The target is a universal stress protein from Amycolatopsis.

Target sequence: MTEATARGRIVVGVDGSDAGTAALVWAAGQAAIGGAELDVVTVWLHDAMLDDASVHRTLEEARRVHVHELEKLVTAVTKDLAGVTARCSAPDGDPAAVLAERAKDATMLVVGSHGKGKVRAALAGSVSSACLRHATCPVAVIPPPARTPDSPLGRRLAEVARETA

Starting binder sequence: MSKRKIVLIINERPKELIVEVILVDPDGREVRVELPVAKNPLRILREIFKKAGDDISEESKEKAIEVLKLIVRRWRRRRR

The predicted pose of the binder on its target:
Amino acid sequence: MTEATARGRIVVGVDGSDAGTAALVWAAGQAAIGGAELDVVTVWLHDAMLDDASVHRTLEEARRVHVHELEKLVTAVTKDLAGVTARCSAPDGDPAAVLAERAKDATMLVVGSHGKGKVRAALAGSVSSACLRHATCPVAVIPPPARTPDSPLGRRLAEVARETA
Amino acid sequence: MSKRKIVLIINERPKELIVEVILVDPDGREVRVELPVAKNPLRILREIFKKAGDDISEESKEKAIEVLKLIVRRWRRRRR
Repeated sequence: MTEATARGRIVVGVDGSDAGTAALVWAAGQAAIGGAELDVVTVWLHDAMLDDASVHRTLEEARRVHVHELEKLVTAVTKDLAGVTARCSAPDGDPAAVLAERAKDATMLVVGSHGKGKVRAALAGSVSSACLRHATCPVAVIPPPARTPDSPLGRRLAEVARETA
Repeated sequence: MSKRKIVLIINERPKELIVEVILVDPDGREVRVELPVAKNPLRILREIFKKAGDDISEESKEKAIEVLKLIVRRWRRRRR
């Protein structure tokens, strides 16, 4: 078996929420076990009313802010995982469309969900629906129960939050 | 003749892992099956794919089996 055959790519969507961070933590662990590359994507919209990084910044300047913040989080998540190669990018656009397109040749796409109610973010709900129209790989969804303090994922999420505080 | 899509819901609990497999029609209709990792989830998933036949692409089936193998392997390592 060659390294190319043993290595896949796991795309994970991260939106700055606990749900996105939980998805990242889970995906990083899977990448470590499988020897896959971790492709970390944060999707944003260049609009000063919706995005603080866009205030008084060009698109490329705002993108760099988003990439920098994402890199900090990924470093915290992956520092204790041997052999994980991660890439970070911050494309602007519609989260579901961008993630599904990014994941077309991936082993899987990982996203978090906020569950029902008023905290339902467009990423969690609409990503499921839109990704299913376009996806050619499985979509792994990390729901709120997976993030309880008593679960393995919940404990890791708490550690990462303390570290990046 | 559009193909069904595969969603995996990862339900990690303190002492168990349940993967919910959701097969989604182009119409949005869902078929949901629970795969407790303790109950031979790969065998169950293969049976689901046999029944689905051509409704799911072979590429999607292969990727989902690969993904589930890695999920199971990681879970077993963490229980040590």

All structures and changes in binding described here are computational predictions, not measurements.

Round 1 makes two substitutions in the binder, P14Y and R77L, and the design ranks far lower than the start. P14, in a loop, rests against target D150, while R77, in the binder's second helix, lies against target I33. Tyrosine and leucine only graze these partners. Either loss could matter, and the pair is dropped.

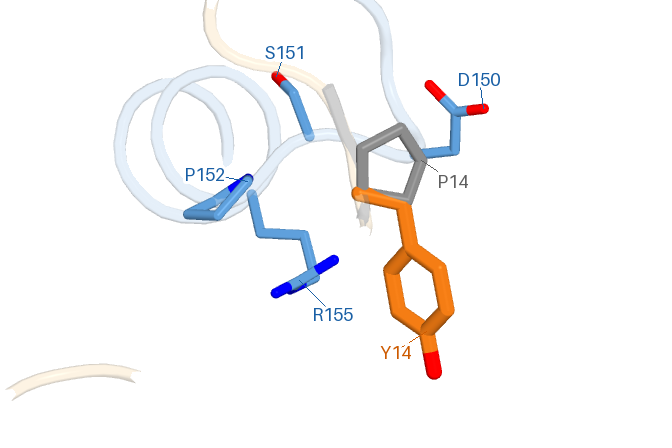
P14Y beside target D150, S151, P152 and R155, with the old side chain in gray, the new one in orange and target residues in blue. The close-ups each come from a single predicted structure, whose polar contacts are dashed; only those that persist from model to model count as bonds in the text.

Round 2 tries R4S, and the modelled interface improves. Neither arginine nor serine at this loop position keeps up any contact with the target, so the contacts do not explain the gain. R4S is carried forward in the best design so far.

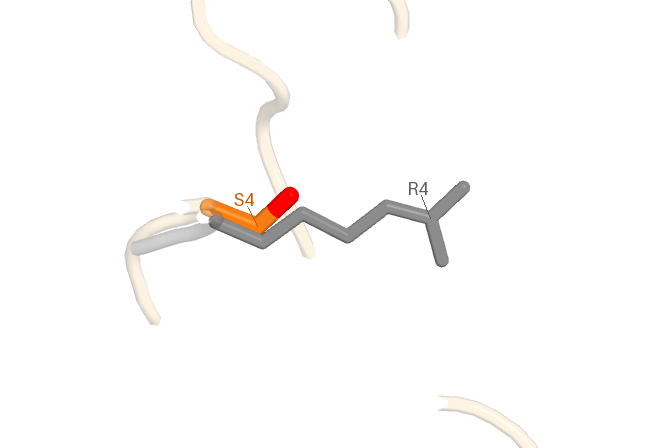
R4S, with no target residue near enough to be drawn.

Round 3 combines E59D and K63I in the second helix and scores far below the best design so far. Binder E59 has no lasting partner, but K63 hydrogen-bonds to the backbone of target A106 and lies along C137 and P138. Isoleucine has neither lysine's reach nor its amino group, which makes K63I the likelier cause. The variant cannot be placed reliably on the target, however, so its contacts are unknown.

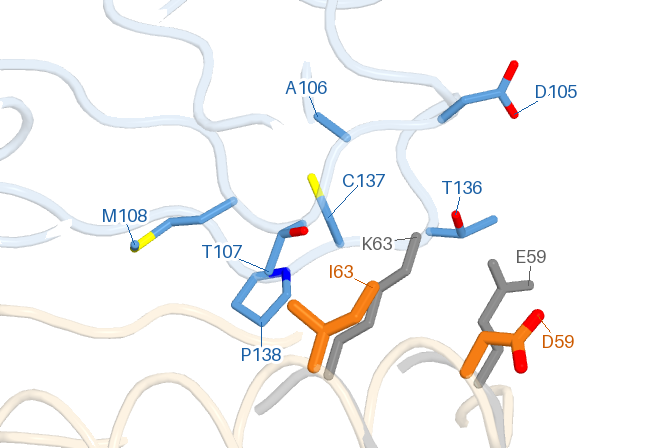
K63I and E59D laid onto the earlier design's pose, with target residues including A106, C137 and P138.

Round 4 introduces R79S, and the ranking is essentially unchanged. This position at the end of the second helix engages the target with neither side chain. The arginine stays.

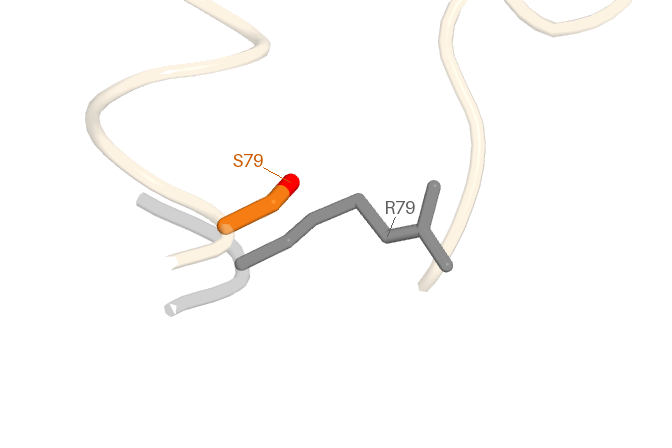
R79S, with no target residue within drawing range.

In round 5, I10V with R32S is predicted to diminish binding sharply. I10, on the binder's first strand, sits against target W26, A140 and I142 and forms a backbone hydrogen bond with V141. The shorter valine keeps all of this except the A140 contact. R32S, on the third strand, removes a potentially repulsive charge near target R120, but also a contact with that residue. Elsewhere contacts shift, and binder K63 loses its bond to target A106. Poorer hydrophobic filling at position 10 is plausible, but is not tested alone.

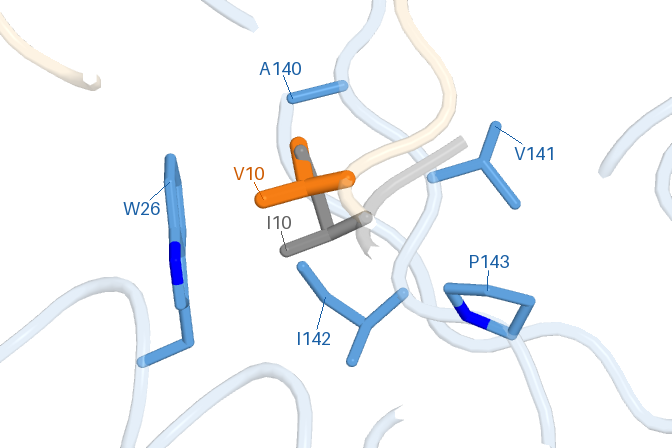
I10V among target W26, A140, V141, I142 and P143.

Round 6 pairs I10L with E20V, and the modelled interface deteriorates severely. Binder E20, on the second strand, has no regular contact to lose, whereas I10 meets the hydrophobic patch around target W26 and I142. Leucine is the same size as isoleucine but branches farther from the backbone, so it may fit less well. No dependable arrangement of the complex emerges to check this.

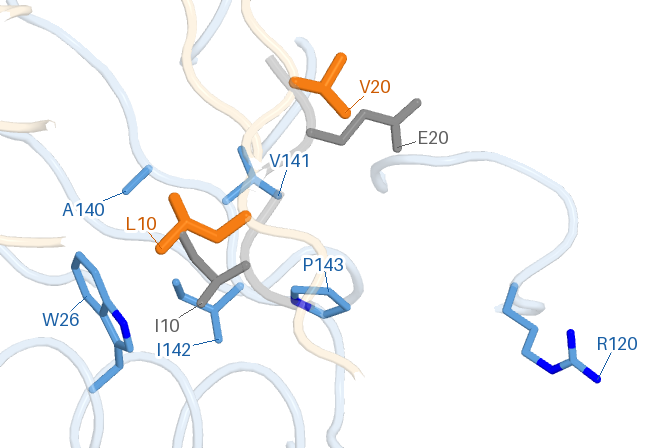
I10L and E20V, with target residues including W26, R120, V141 and I142.

Round 7 tests I71A alone, and the modelled interaction gets much weaker. From the second helix, binder I71 presses against the aromatic side chain of target W26. Alanine only brushes W26 and Q30, and a new contact between binder R74 and W26 does not make up for it. The inference is that this spot needs more hydrophobic bulk than a methyl group supplies.

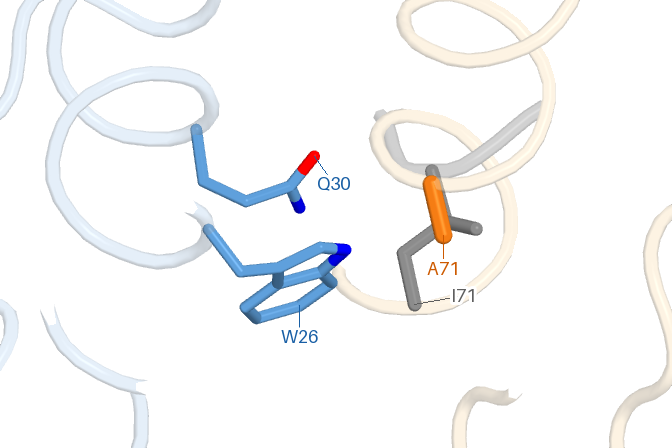
I71A next to target W26 and Q30.

With R78F, round 8 scores about level with the best design so far. Binder R78, near the end of the second helix, touches target P152, while the phenylalanine instead settles against G29, I33 and L81, a nonpolar surface suited to a ring. Binder K5 and E12 gain contacts, but K63 loses its bond to target A106 and L70 its contact with G34. Gains and losses may cancel, and the substitution is not adopted here.

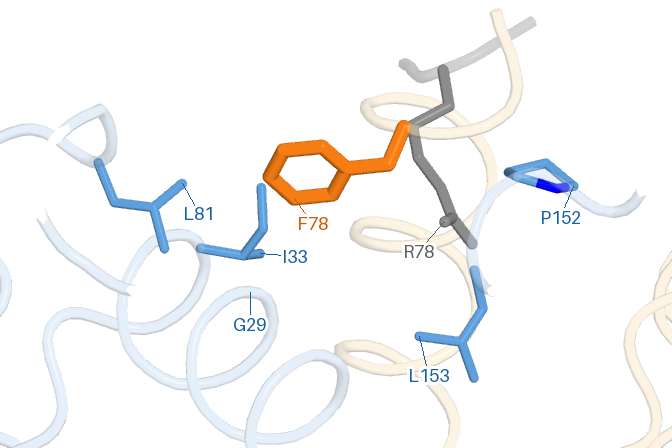
R78F with target G29, I33, L81, P152 and L153.

Round 9 brings in L8I and R73W, and the design ranks much lower. Binder position 8 keeps its backbone hydrogen bonds to target V139 and V141, and tryptophan at 73 lies against target I33, as arginine did. Binder R77 loses its own contact with I33, perhaps crowded by the large ring one helical turn away. That small difference does not fully explain the drop.

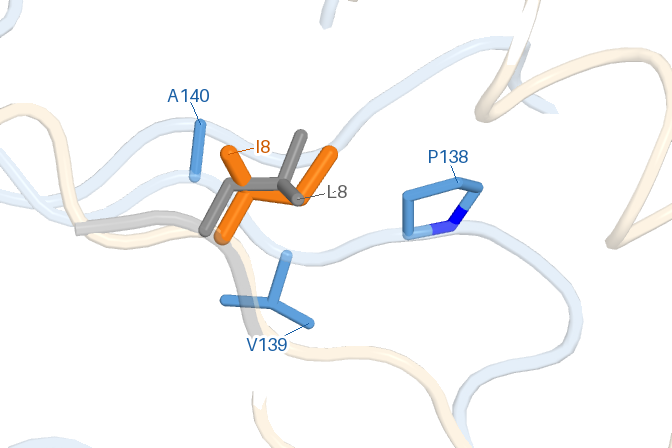
L8I alongside target P138, V139 and A140.

Round 10 makes the single substitution I9Q, which is predicted to diminish binding. On the first strand, binder I9 covers target V141 and P143, both nonpolar. Glutamine hardly reaches V141 and loses P143, and several contacts of the second helix rearrange. A polar amide appears to be a poor replacement for a hydrocarbon side chain on this surface.

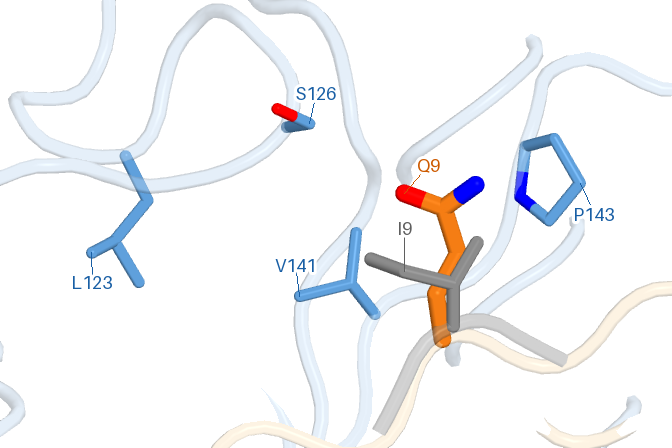
I9Q near target L123, S126, V141 and P143.

Round 11 combines L70V with R78F and scores above the best design so far. Binder L70 touches target I33 and G34; the smaller valine keeps both and adds Q30. F78 again lies against target G29, I33 and L81. Binder V67 also gains a backbone hydrogen bond to target Q30, R74 reaches W26, and E12 meets L153. A more compact residue at 70 may let the two helices sit closer. Since R78F alone made little difference, L70V seems to tip the balance, though it may need the phenylalanine to do so. Both are carried forward.

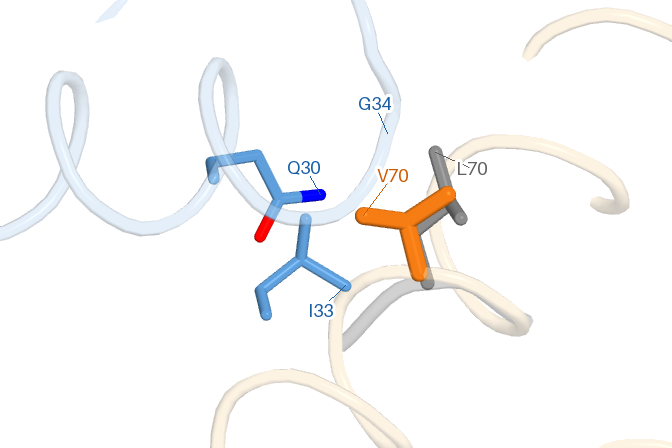
L70V facing target Q30, I33 and G34.

Round 12 tries N40D and V70I, and the predicted binding holds roughly steady. Binder position 40, in a loop, has no stable target contact either way. Isoleucine at 70 meets the same target residues as valine: Q30, I33 and G34. Both side chains branch at the beta carbon, so that shape may matter more than size alone. Neither substitution is kept.

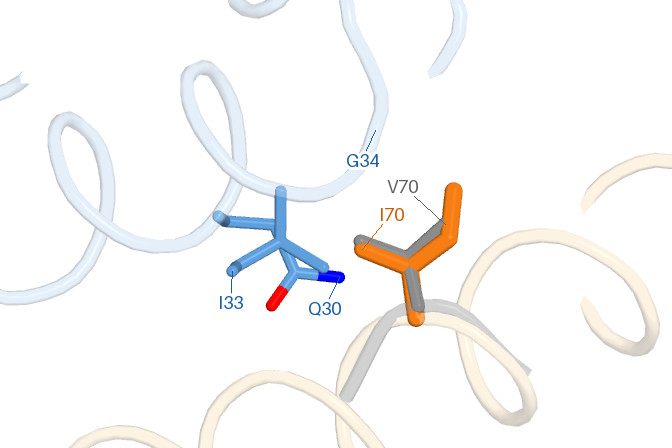
V70I facing target Q30, I33 and G34.

In round 13, V7I with I10L scores far below the best design so far. Both lie on the binder's first strand, where V7 touches target L132 and I10 touches W26 and I142. The variant's position on the target is too uncertain to give new contacts. I10L has now accompanied a large drop with two different partners, which casts suspicion on it without isolating it.

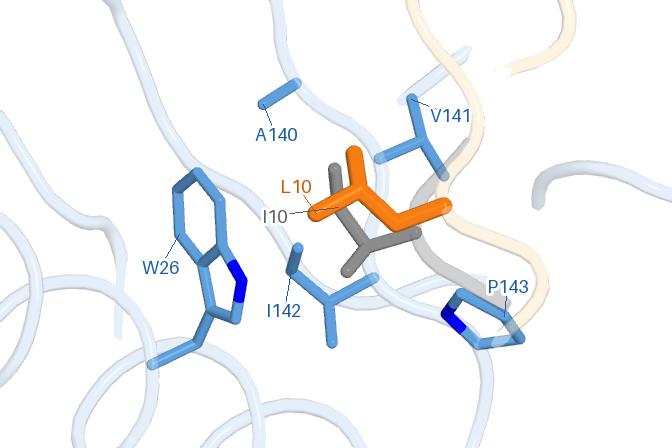
I10L among target W26, A140, V141, I142 and P143.

Round 14 makes R74N and F78Y, and the modelled interface deteriorates greatly. Binder R74 stretches across target W26, G29, Q30 and I33 and hydrogen-bonds to the W26 backbone. The much shorter asparagine manages only a hydrogen bond to Q30 and contact with I33. Tyrosine at 78 gives up the phenylalanine's contacts, possibly because its hydroxyl suits that nonpolar patch poorly. Binder K63, V67 and V70 lose interactions too, and the two substitutions' effects cannot be separated.

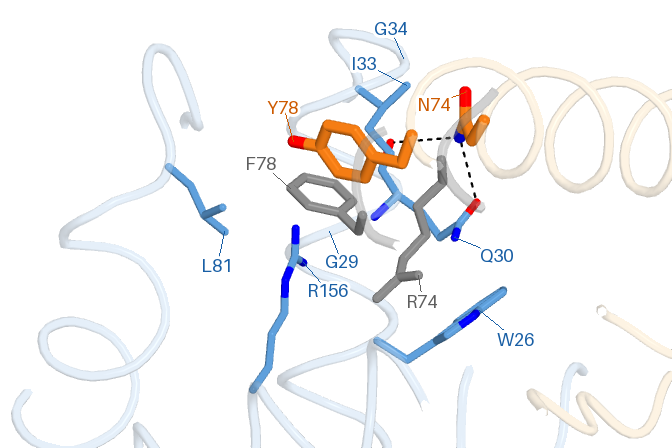
R74N and F78Y, with target residues including W26, G29, Q30, I33 and L81.

Round 15 tests A64S, and the design ranks about the same. Binder A64, in the second helix, only skims target P138, and serine does likewise. An added hydroxyl seems to matter little at so slight a contact, and the alanine remains.

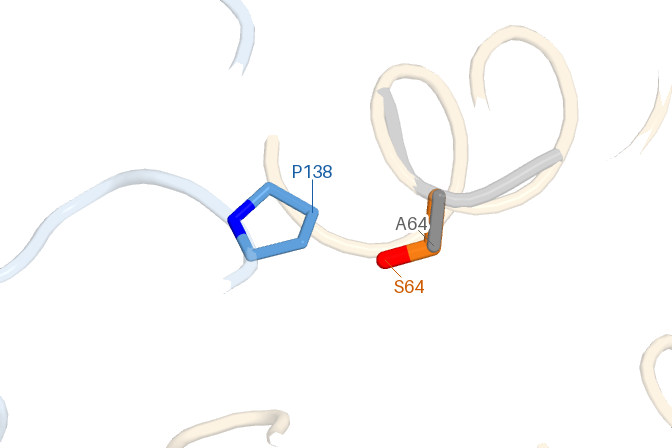
A64S beside target P138.

Round 16 pairs E12G with F78A, and the modelled interaction gets weaker. Binder E12, on the first strand, makes a backbone hydrogen bond to target T148, bonds to the backbone of L153 and rests against that residue. Glycine retains none of this. Alanine at 78 loses target G29, I33 and L81, and binder W75 parts from P152. Either substitution could account for the decline, and neither is kept.

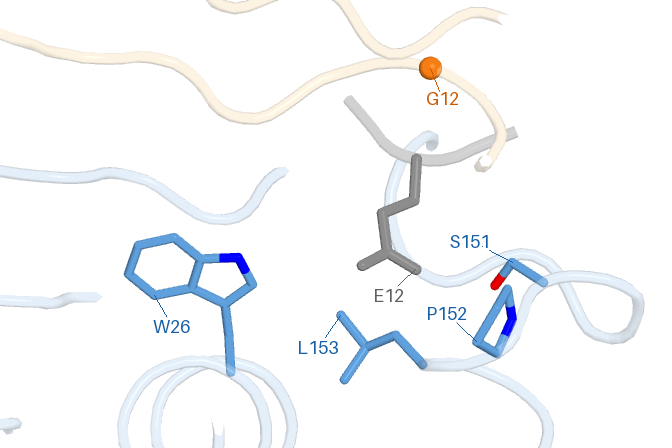
E12G near target W26, S151, P152 and L153.

The best design overall is the one from round 11, carrying R4S, L70V and R78F. It ranks far higher than the start, and its interface is predicted with confidence.

Final binder sequence: MSKSKIVLIINERPKELIVEVILVDPDGREVRVELPVAKNPLRILREIFKKAGDDISEESKEKAIEVLKVIVRRWRRFRR

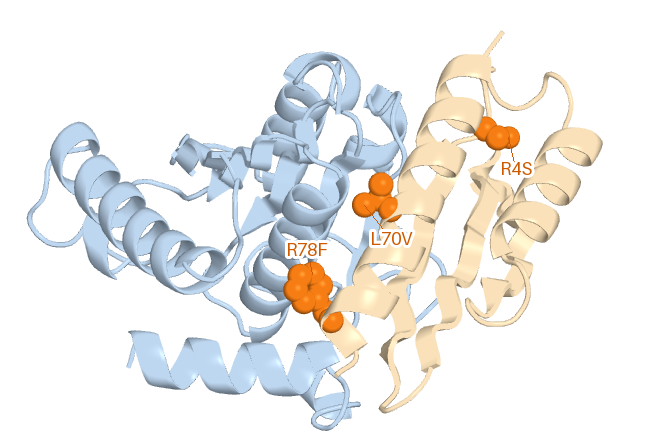
The whole final complex, with the target pale blue, the binder pale orange and the side chains that differ from the start as orange spheres.

The predictions favor a binder that pairs a strand with the target's strand and lays a helix against the target's helix. Along the binder's strand, the backbones of I6, L8 and I10 hydrogen-bond to target V139 and V141. Position 9 prefers a hydrophobic side chain to glutamine over target V141 and P143, and isoleucine is the safest choice at 10, against W26 and I142. Binder E12 and P14 reach the target's tail around T148, D150 and L153, and are best retained, although each was changed only as part of a pair.

On the binder's helix, the clearest preference is for hydrophobic bulk at 71 against target W26. Valine or isoleucine suits position 70, opposite Q30, I33 and G34, in designs with F78 over G29, I33 and L81. The long side chains of K63 and R74 combine surface contact with hydrogen bonds to the target's backbone, while R73 and R77 flank target I33. Replacing any of these four came with a large predicted loss, always alongside a second substitution. Away from the interface, serine is favored over arginine at binder position 4, for reasons the contacts do not reveal. The changes to avoid are those that strip hydrophobic cover from target W26 or V141 and, more tentatively, those that shorten the lysine and arginines reaching across to the target.